A tryptophan in a surface loop marks this site on a SinR family protein from Acinetobacter, lying near exposed backbone and a helix that mixes charged and hydrophobic side chains. All structures here were modelled, so every effect on binding is a prediction and not a measurement.

Target sequence: MAVYSITYDLIKTKDYEKLFKGIELISGGNWARPTASQWLISSTKTSAQVRDYLLGCIDTDDKLFVVEIKPDTWASWNISKNVESWFLKPSI

Starting minibinder sequence: MSDDFDWEALENLKTVEDFMEAAQALMDAGVQMNGMEALRIIAFGGSGSAEAREYRRRLSESKSLDDIDAIFDYMMSAYERRRAQ

Structure prediction before any mutation:
């Protein structure tokens, strides 16, 4: 299992519905949302596989960045306790 | 905690974004809960119902974007049926 940070920038309005559906699906429901434009997921897929799956959820001029992170090397400020504890309590 | 959670906010969910925001709010109020568990509580009233188990099964077995609309329709339809009762 790897932890990914998914960051995106959808042009103009908005097609968040499909992206949110895609994230629920690829994470198997194991996600947290530290900011409005960032999702954390736990997944057995590679970062390239996660990116490729989510490309079907966005338009060609949207931005998407997927990076694997280490669950014990992060730092945060003003983030909800549930999101911070998500790293400490993998949901398997 | 669940006693502080605004359960009335769960009565008018219409869009996928509404459901995802409600799930995040429930996770923020709960302990040891992920997004799938939160959505199952919101839509089916709990994780133990036959419908909640079917949602989990469909999600775990899905391999394509073609399935995602149907899975969310199933979840959102169950929510609407539960509200009608």
């Amino acid at each position: 299992m790897a932890v990914y940070s998914i960051t995106y920038d959808l042009i103009k309005t908005k097609d968040y519905e499909k992206l949110f559906k895609g994230i629920e699906l690829i994470s198997g429901g194991n996600w947290a949302r530290p900011t409005a434009s960032q999702w954390l997921i736990s997944s057995t897929k590679t970062s390239a596989q996660v990116r490729d799956y989510l490309l079907g959820c966005i338009d060609t001029d949207d931005k998407l960045f997927v990076v694997e992170i280490k669950p014990d090397t992060w730092a945060s400020w003003n983030i909800s306790k549930n999101v911070e504890s998500w790293f400490l309590k993998p949901s398997i | 905690m669940s006693d502080d959670f605004d359960w009335e906010a769960l009565e008018n969910l219409k869009t996928v974004e509404d459901f995802m925001e409600a799930a995040q709010a429930l996770m923020d109020a709960g302990v040891q809960m992920n997004g799938m568990e939160a959505l199952r509580i919101i839509a089916f009233g709990g994780s133990g119902s036959a419908e909640a188990r079917e949602y989990r099964r469909r999600l775990s077995e899905s391999k394509s974007l073609d399935d995602i609309d149907a899975i969310f329709d199933y979840m959102m339809s169950a929510y609407e049926r539960r509200r009608a009762q």

The 85-residue binder began with Met20, Ala23 and Met27 of its first helix against that tryptophan, target Trp31. Its second helix hydrogen-bonded to the backbone of target Gly29, while its third and fourth covered target Lys21, Glu24 and Leu25. Each variant was made from the best binder so far, called the parent, and compared with it.

In p.Asp28Asn/p.Gln32Glu/p.Ile68Leu, the replaced Asp28 had hydrogen-bonded to target Ser80, Gln32 had rested against target Lys89, and Ile68 had touched target Lys21 and Leu25. The mutations left predicted binding about unchanged, and the parent was kept. Asn28 lost the hydrogen bond, but the backbones of Glu32 and Met27 reached target Asn82, and Leu68 added target Gly22. Small gains and losses may have cancelled.

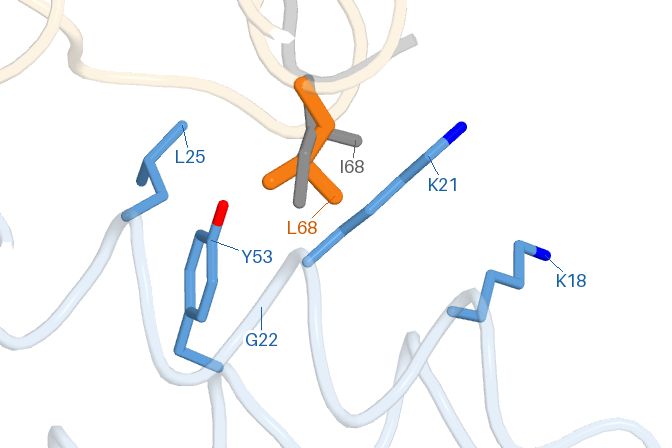
The p.Ile68Leu mutation near target Lys21, Gly22 and Leu25, with the old side chain gray, the new one orange and target residues blue. Dashes in these pictures mark polar contacts in a single prediction; the description keeps to bonds found in a majority of the models.

The p.Gln32Ala/p.Met36Leu variant trimmed the loop glutamine beside target Lys89 and replaced the helix 2 methionine lying on target Gly29. It looked like a better binder in the model and became the parent. Ala32 made no lasting contact, Leu36 kept the methionine's contacts, and backbone hydrogen bonds appeared from binder Met27 to target Asn82 and from binder Gly35 to target Trp31. The backbone may have settled more snugly, though neither mutation could be credited alone.

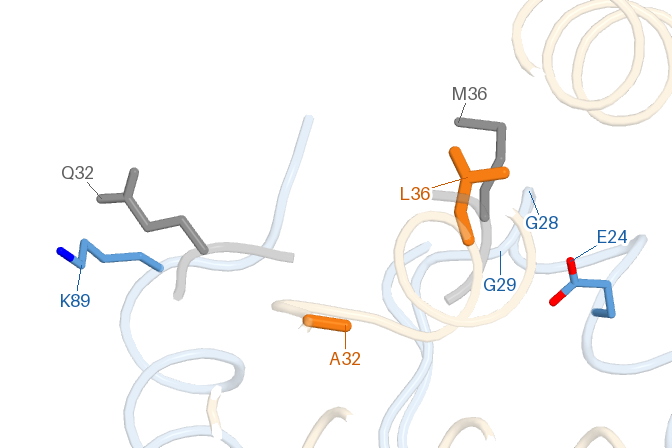
The p.Gln32Ala/p.Met36Leu mutations with target Glu24, Gly28, Gly29 and Lys89.

Next, p.Asp28Tyr/p.Asn34Leu changed the aspartate bonded to target Ser80 and a loop asparagine that grazed target Gly29, Asn30, Trp31 and Trp86. So mutated, the binder was expected to bind far less strongly. It could not be placed reliably, leaving no contacts to explain the result. Exchanging two small polar residues for bulkier ones may have crowded the interface edge.

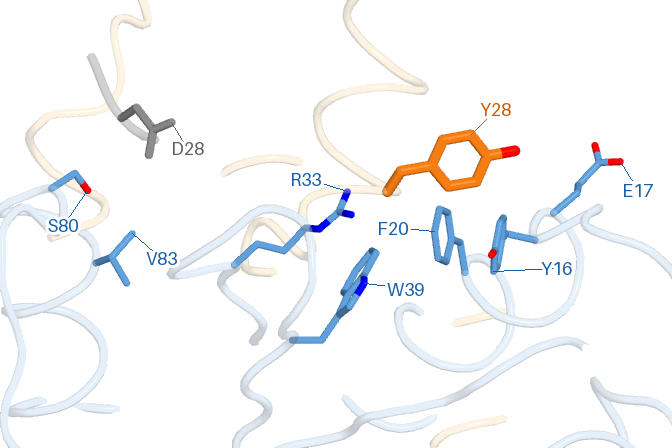
The p.Asp28Tyr mutation laid onto the parent's pose, with target Arg33, Ser80 and Val83.

In p.Leu39Ala/p.Phe72Tyr, the original Leu39 had only brushed target Glu24, while Phe72 in helix 4 had lain against target Lys21 and Glu24. The prediction placed this variant far below the parent, with no dependable binding arrangement. Removing leucine's bulk or adding a hydroxyl to the ring could have disturbed the binder's own packing.

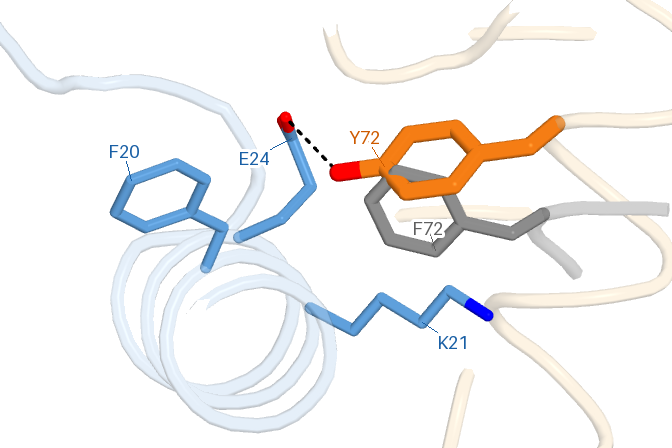
The p.Phe72Tyr mutation beside target Phe20, Lys21 and Glu24.

The p.Leu36Met/p.Leu59Ile pair restored methionine over target Gly29 and altered the helix 3 leucine touching target Glu24 and Leu25. It strengthened predicted binding and was carried forward. Met36 kept the backbone hydrogen bond, and Ile59 additionally touched target Gly28. A closer fit at the end of the target helix was plausible, but the two contributions were not separated.

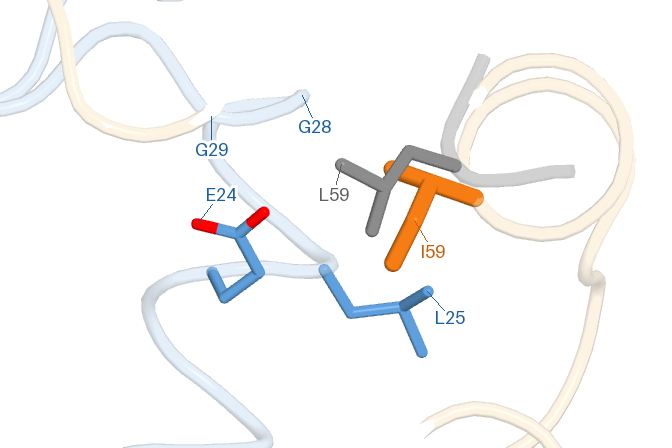
The p.Leu59Ile mutation with target Glu24, Leu25, Gly28 and Gly29.

With p.Gln24Leu/p.Gly48Asp/p.Ile59Leu, the changes fell on a glutamine bonded to the backbone of target Arg33, a loop glycine without steady target contact, and the isoleucine just introduced. The modelled variant looked like a much worse binder than the parent. Leu24 touched target Trp31 and Arg33 but could not make the hydrogen bond. Since Asp48 stayed out of contact and Leu59 kept the same partners, that missing bond was the likeliest cause.

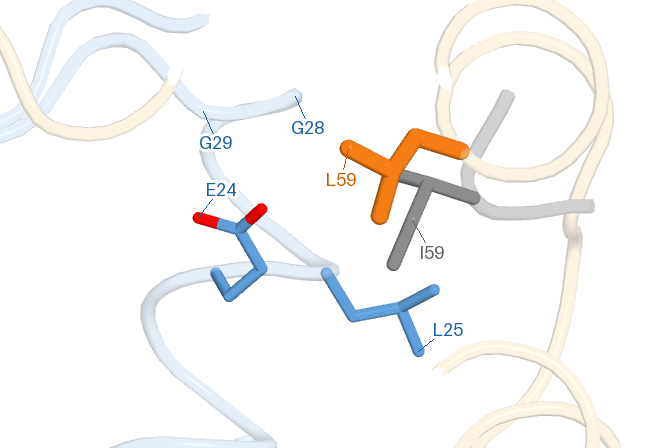
The p.Ile59Leu mutation with target Glu24, Leu25, Gly28 and Gly29.

The p.Gln24Trp/p.Met27Gln variant replaced the same glutamine at target Arg33, along with the helix 1 methionine on target Trp31. This binder was predicted to bind more strongly and became the parent. Trp24 preserved the bond to the backbone of target Arg33 and spread onto target Thr35 and Ala36. Gln27 bonded to the backbone of target Trp31 and Arg33, and binder Glu21 gained a salt bridge to that arginine, although Ile59 left target Leu25. Indole and amide groups both donate hydrogen bonds, which probably suited this exposed backbone.

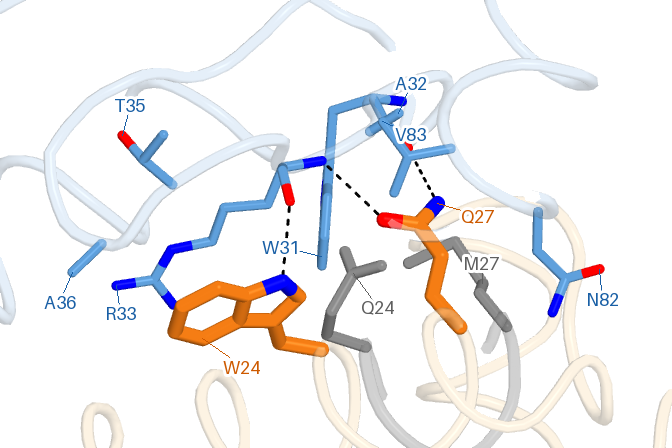
The p.Gln24Trp/p.Met27Gln mutations along target Trp31, Ala32, Arg33, Thr35 and Ala36.

In p.Thr15Asp/p.Gly35Val, the loop threonine had no steady partner, whereas Gly35 had bonded backbone to backbone with target Gly29. The calculation ranked the variant far below the parent and gave no trustworthy complex. A branched valine at the start of helix 2 may have blocked the close approach that glycine allowed.

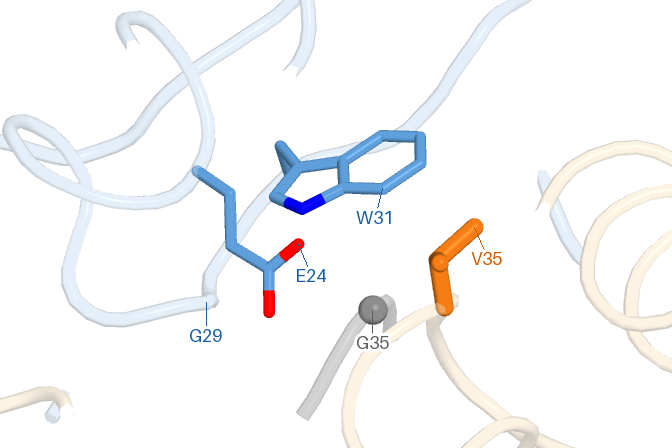
The p.Gly35Val mutation near target Glu24, Gly29 and Trp31.

The p.Gln27His/p.Gly30Glu mutations replaced the glutamine bonded to target Trp31 and Arg33 and a loop glycine skimming target Asn82. They greatly weakened predicted binding. His27 touched target Ala32 and Asn82 without any of the glutamine's hydrogen bonds, and Glu30 met target Lys81. The rigid imidazole apparently could not reproduce the amide's reach and geometry.

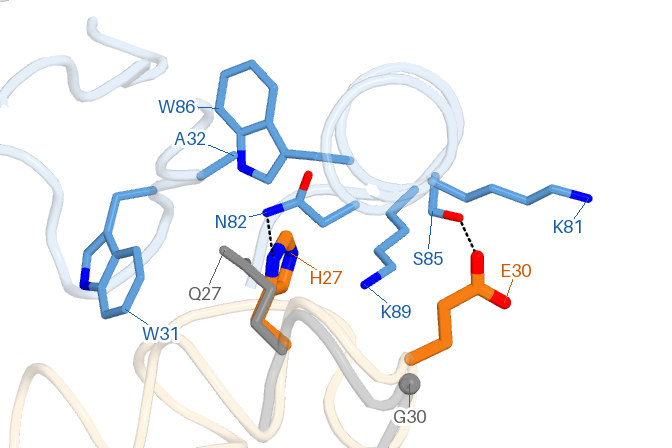
The p.Gln27His/p.Gly30Glu mutations with target Trp31, Ala32, Lys81 and Asn82.

In p.Asp28Leu/p.Gly30Asn/p.Met36Thr, the first two positions had made only glancing contacts around target Ser80 and Asn82, while Met36 had held target Gly29. The variant looked like a far poorer binder in the model. Asn30 gained hydrogen bonds to target Lys81 and Asn82, and Thr36 bonded to target Gly29 through its side chain in place of its backbone. The extra bonds may not have repaid that lost backbone pairing.

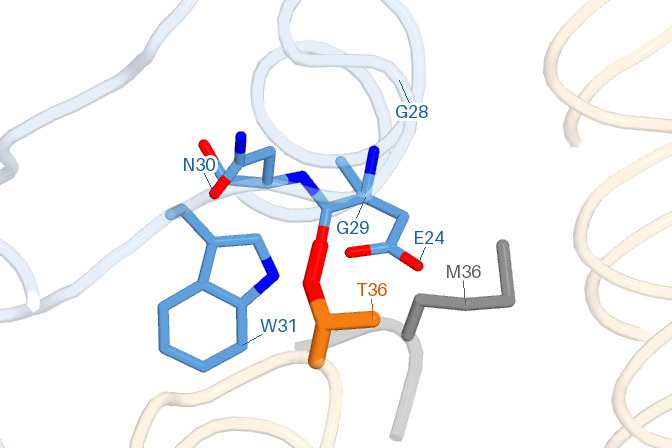
The p.Met36Thr mutation beside target Gly28, Gly29, Asn30 and Trp31.

The p.Thr15Arg/p.Trp24Asp variant changed the noncontacting threonine and the tryptophan covering target Arg33, Thr35 and Ala36. It was expected to bind far less strongly, and its position on the target was uncertain. Aspartate has neither the indole's broad surface nor its hydrogen bond donor, a likely cost, although Arg15 could also have contributed.

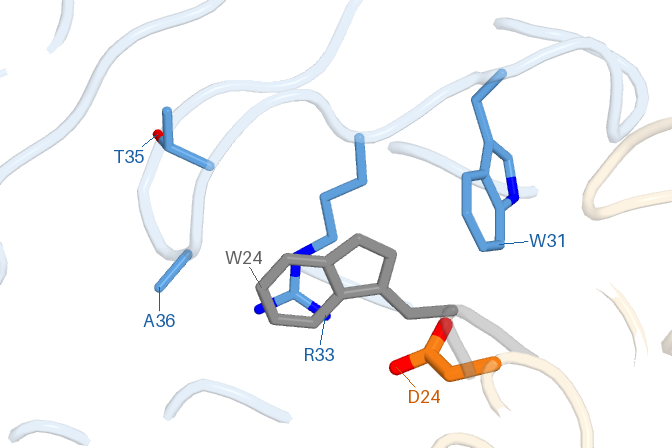
The p.Trp24Asp mutation laid onto the parent's pose, with target Trp31, Arg33, Thr35 and Ala36.

With p.Gln27Met/p.Gly35Ala, two residues bonded to target backbone changed: the glutamine at target Trp31 and Arg33, and the glycine at target Gly29. The prediction put the variant well below the parent. Met27 merely leaned on target Trp31. Ala35 kept its backbone bond and pressed against target Gly29 and Trp31, while binder Trp24 shifted and lost its bond to target Arg33. Either the missing amide or the added methyl could have displaced helix 1.

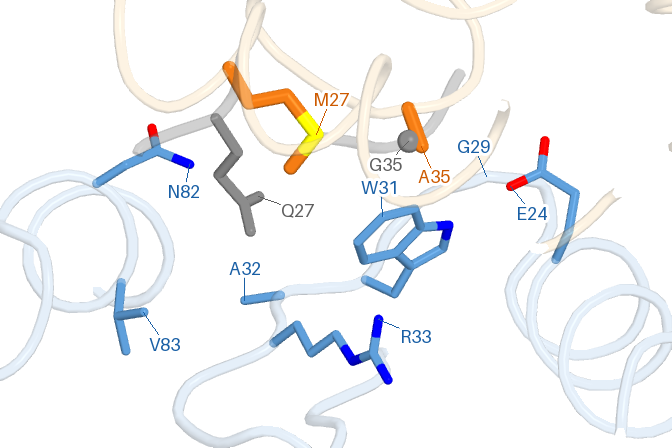
The p.Gln27Met/p.Gly35Ala mutations with target Gly29, Trp31, Arg33 and Asn82.

In p.Met33Gln/p.Ile59Leu/p.Ser62Ala, the loop methionine had scarcely reached target Trp31 and Trp86, Ile59 had touched target Gly28, and Ser62 had rested on target Leu25. Together the mutations strengthened predicted binding, giving a new parent. Gln33 hydrogen-bonded to target Ser85, Leu59 added target Glu24, and Ala62 only brushed target Leu25. Binder Gln27, Gly30 and Asn34 gained bonds to target Ser80, Asn82 and Ser91, respectively, though Gln27 lost its bond to target Trp31. A better anchored loop seemed a reasonable explanation.

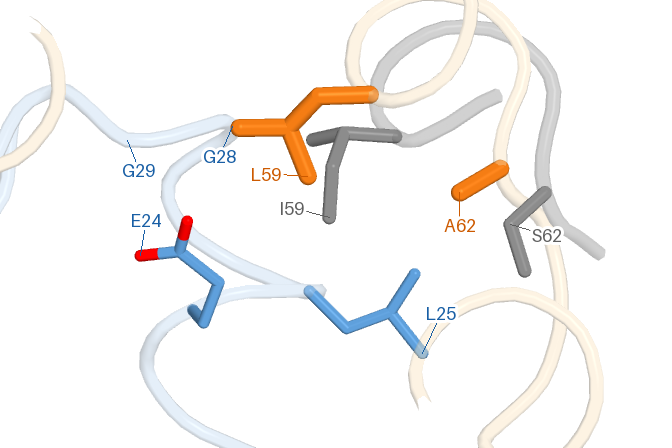
The p.Ile59Leu/p.Ser62Ala mutations near target Glu24, Leu25 and Gly28.

The p.Asp28Asn/p.Gly35Ser/p.Arg56Pro variant altered an aspartate grazing target Ser80, the glycine paired with target Gly29 and Trp31, and a helix 3 arginine against target Ile92. In the model it looked like a much worse binder. Ser35 bonded to target Trp31 but gave up both backbone pairings, Pro56 lost contact, and Gln27 lost its bonds to target Arg33 and Ser80. Serine may have crowded the target loop, and proline may have distorted its own helix.

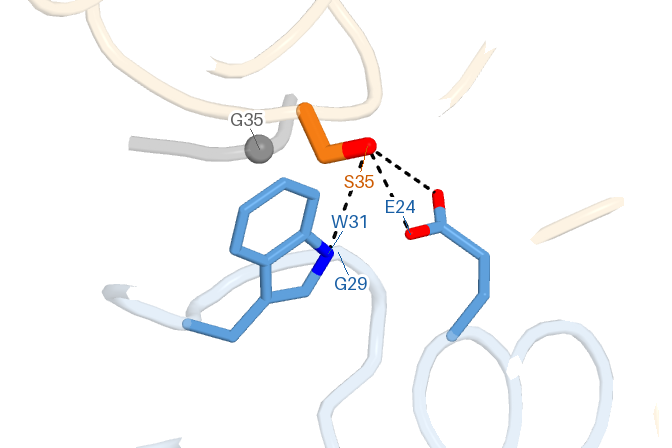
The p.Gly35Ser mutation with target Glu24, Gly29 and Trp31.

In p.Leu39Tyr/p.Leu59Phe, aromatic rings replaced one leucine just reaching target Glu24 and another lying on target Glu24 and Gly28. The binder was predicted to bind less strongly. Tyr39 hydrogen-bonded to target Glu24 and Phe59 added target Gly29, but binder Met20 left target Trp31 and Trp39, and binder Glu17 left target Phe20. The added bulk seemed to lever helix 1 off its aromatic patch.

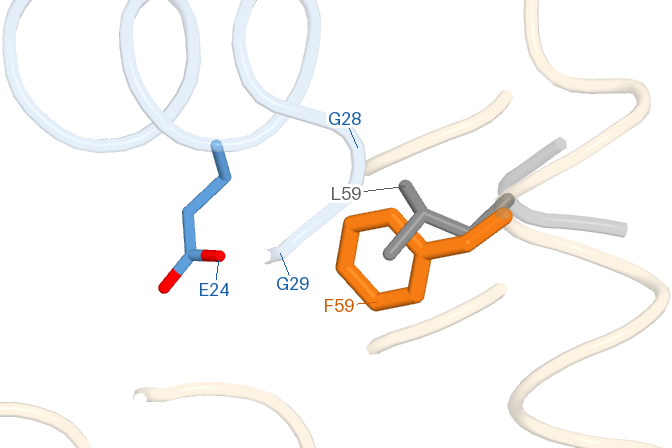
The p.Leu59Phe mutation beside target Glu24, Gly28 and Gly29.

The p.Glu21Ala/p.Trp24Leu mutations changed two partners of target Arg33, one salt-bridged to its side chain and one bonded to its backbone. The computed ranking fell far below the parent's. Ala21 had no steady contact, and Leu24 touched only the arginine, without a hydrogen bond. Losing both polar interactions and the cover over target Thr35 and Ala36 probably explained the drop.

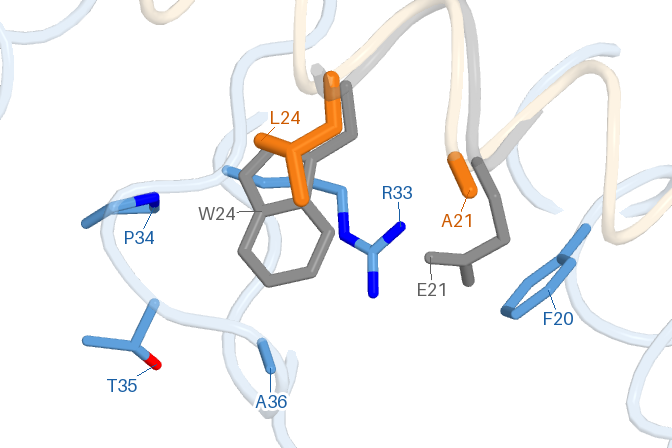
The p.Glu21Ala/p.Trp24Leu mutations with target Arg33, Thr35 and Ala36.

In p.Asn34Phe/p.Asp69Trp, the asparagine had bonded to the backbone of target Ser91 and touched target Ile92, and the helix 4 aspartate had formed a salt bridge with target Lys21. The pair sharply weakened predicted binding, and no reliable complex emerged. Large aromatics could have both removed these polar links and obstructed the fit.

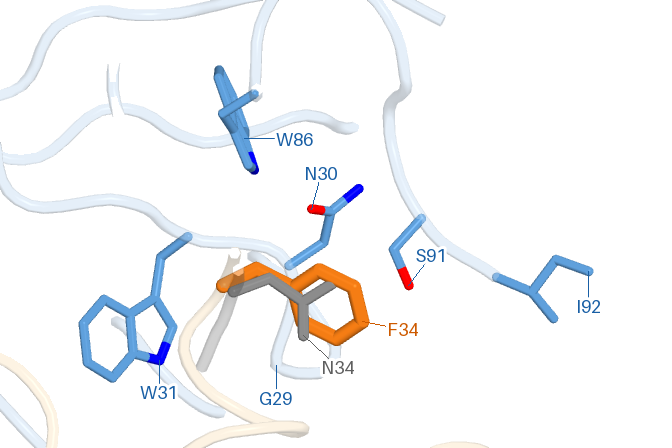
The p.Asn34Phe mutation near target Trp31, Trp86, Ser91 and Ile92.

The p.Leu59Gln/p.Ala62Phe variant replaced the leucine on target Glu24 and Gly28 and the alanine skimming target Leu25. It looked like a far worse binder than the parent when modelled. Gln59 hydrogen-bonded to target Glu24 and Phe62 met target Leu25 and Tyr53, yet binder Gln27, Gly30 and Asn34 lost their bonds to target Ser80, Asn82 and Ser91. Local gains may have tilted the binder away from the opposite edge of the site.

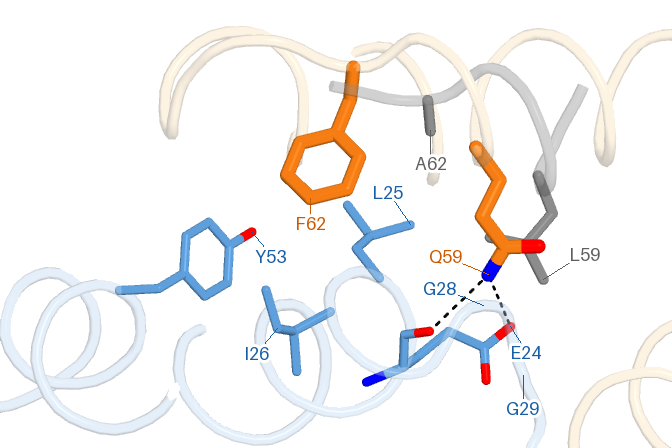
The p.Leu59Gln/p.Ala62Phe mutations with target Glu24, Leu25, Gly28 and Tyr53.

The best design overall was the parent produced by p.Met33Gln/p.Ile59Leu/p.Ser62Ala. It was predicted to bind far better than the start, with a confidently modelled interface. Because positions 36 and 59 had reverted, its net changes were p.Gln24Trp/p.Met27Gln/p.Gln32Ala/p.Met33Gln/p.Ser62Ala.

Final sequence: MSDDFDWEALENLKTVEDFMEAAWALQDAGVAQNGMEALRIIAFGGSGSAEAREYRRRLSEAKSLDDIDAIFDYMMSAYERRRAQ

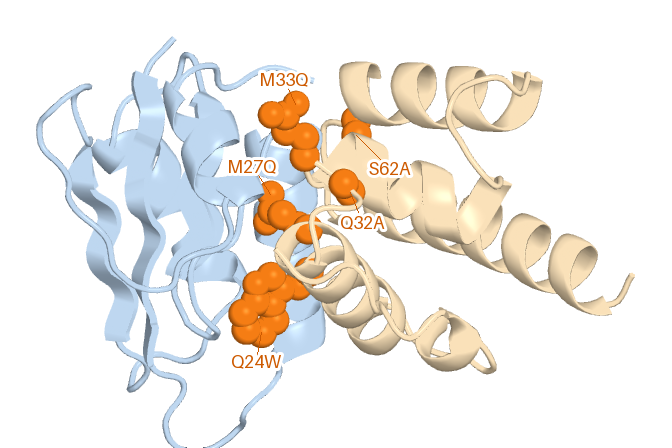
The whole final complex, with the target pale blue, the binder pale orange and side chains that differ from the start as orange spheres.

The predictions favored a binder that hydrogen-bonded to the target's exposed backbone from Gly29 to Arg33. That meant a broad hydrogen bond donor, tryptophan, at binder position 24, a flexible amide at 27, and glycine at 35 for close backbone pairing. Polar Gln33 and Asn34 secured the neighboring edge, and acidic Glu21 and Asp69 paired with target Arg33 and Lys21. Hydrophobic support came from Met20 on target Phe20, Trp31 and Trp39, and from a medium aliphatic residue at 59, Ile68 and Phe72 along the target helix.

The models disfavored variants with leucine or aspartate at binder position 24, any tested side chain at 35, proline in helix 3, or aromatic bulk at 28, 34, 39, 59, 62 or 69. Since mutations always came in groups, these individual preferences remained inferences. Across the series, new local contacts tended to help predicted binding only when the backbone pairing and the seating of helix 1 survived.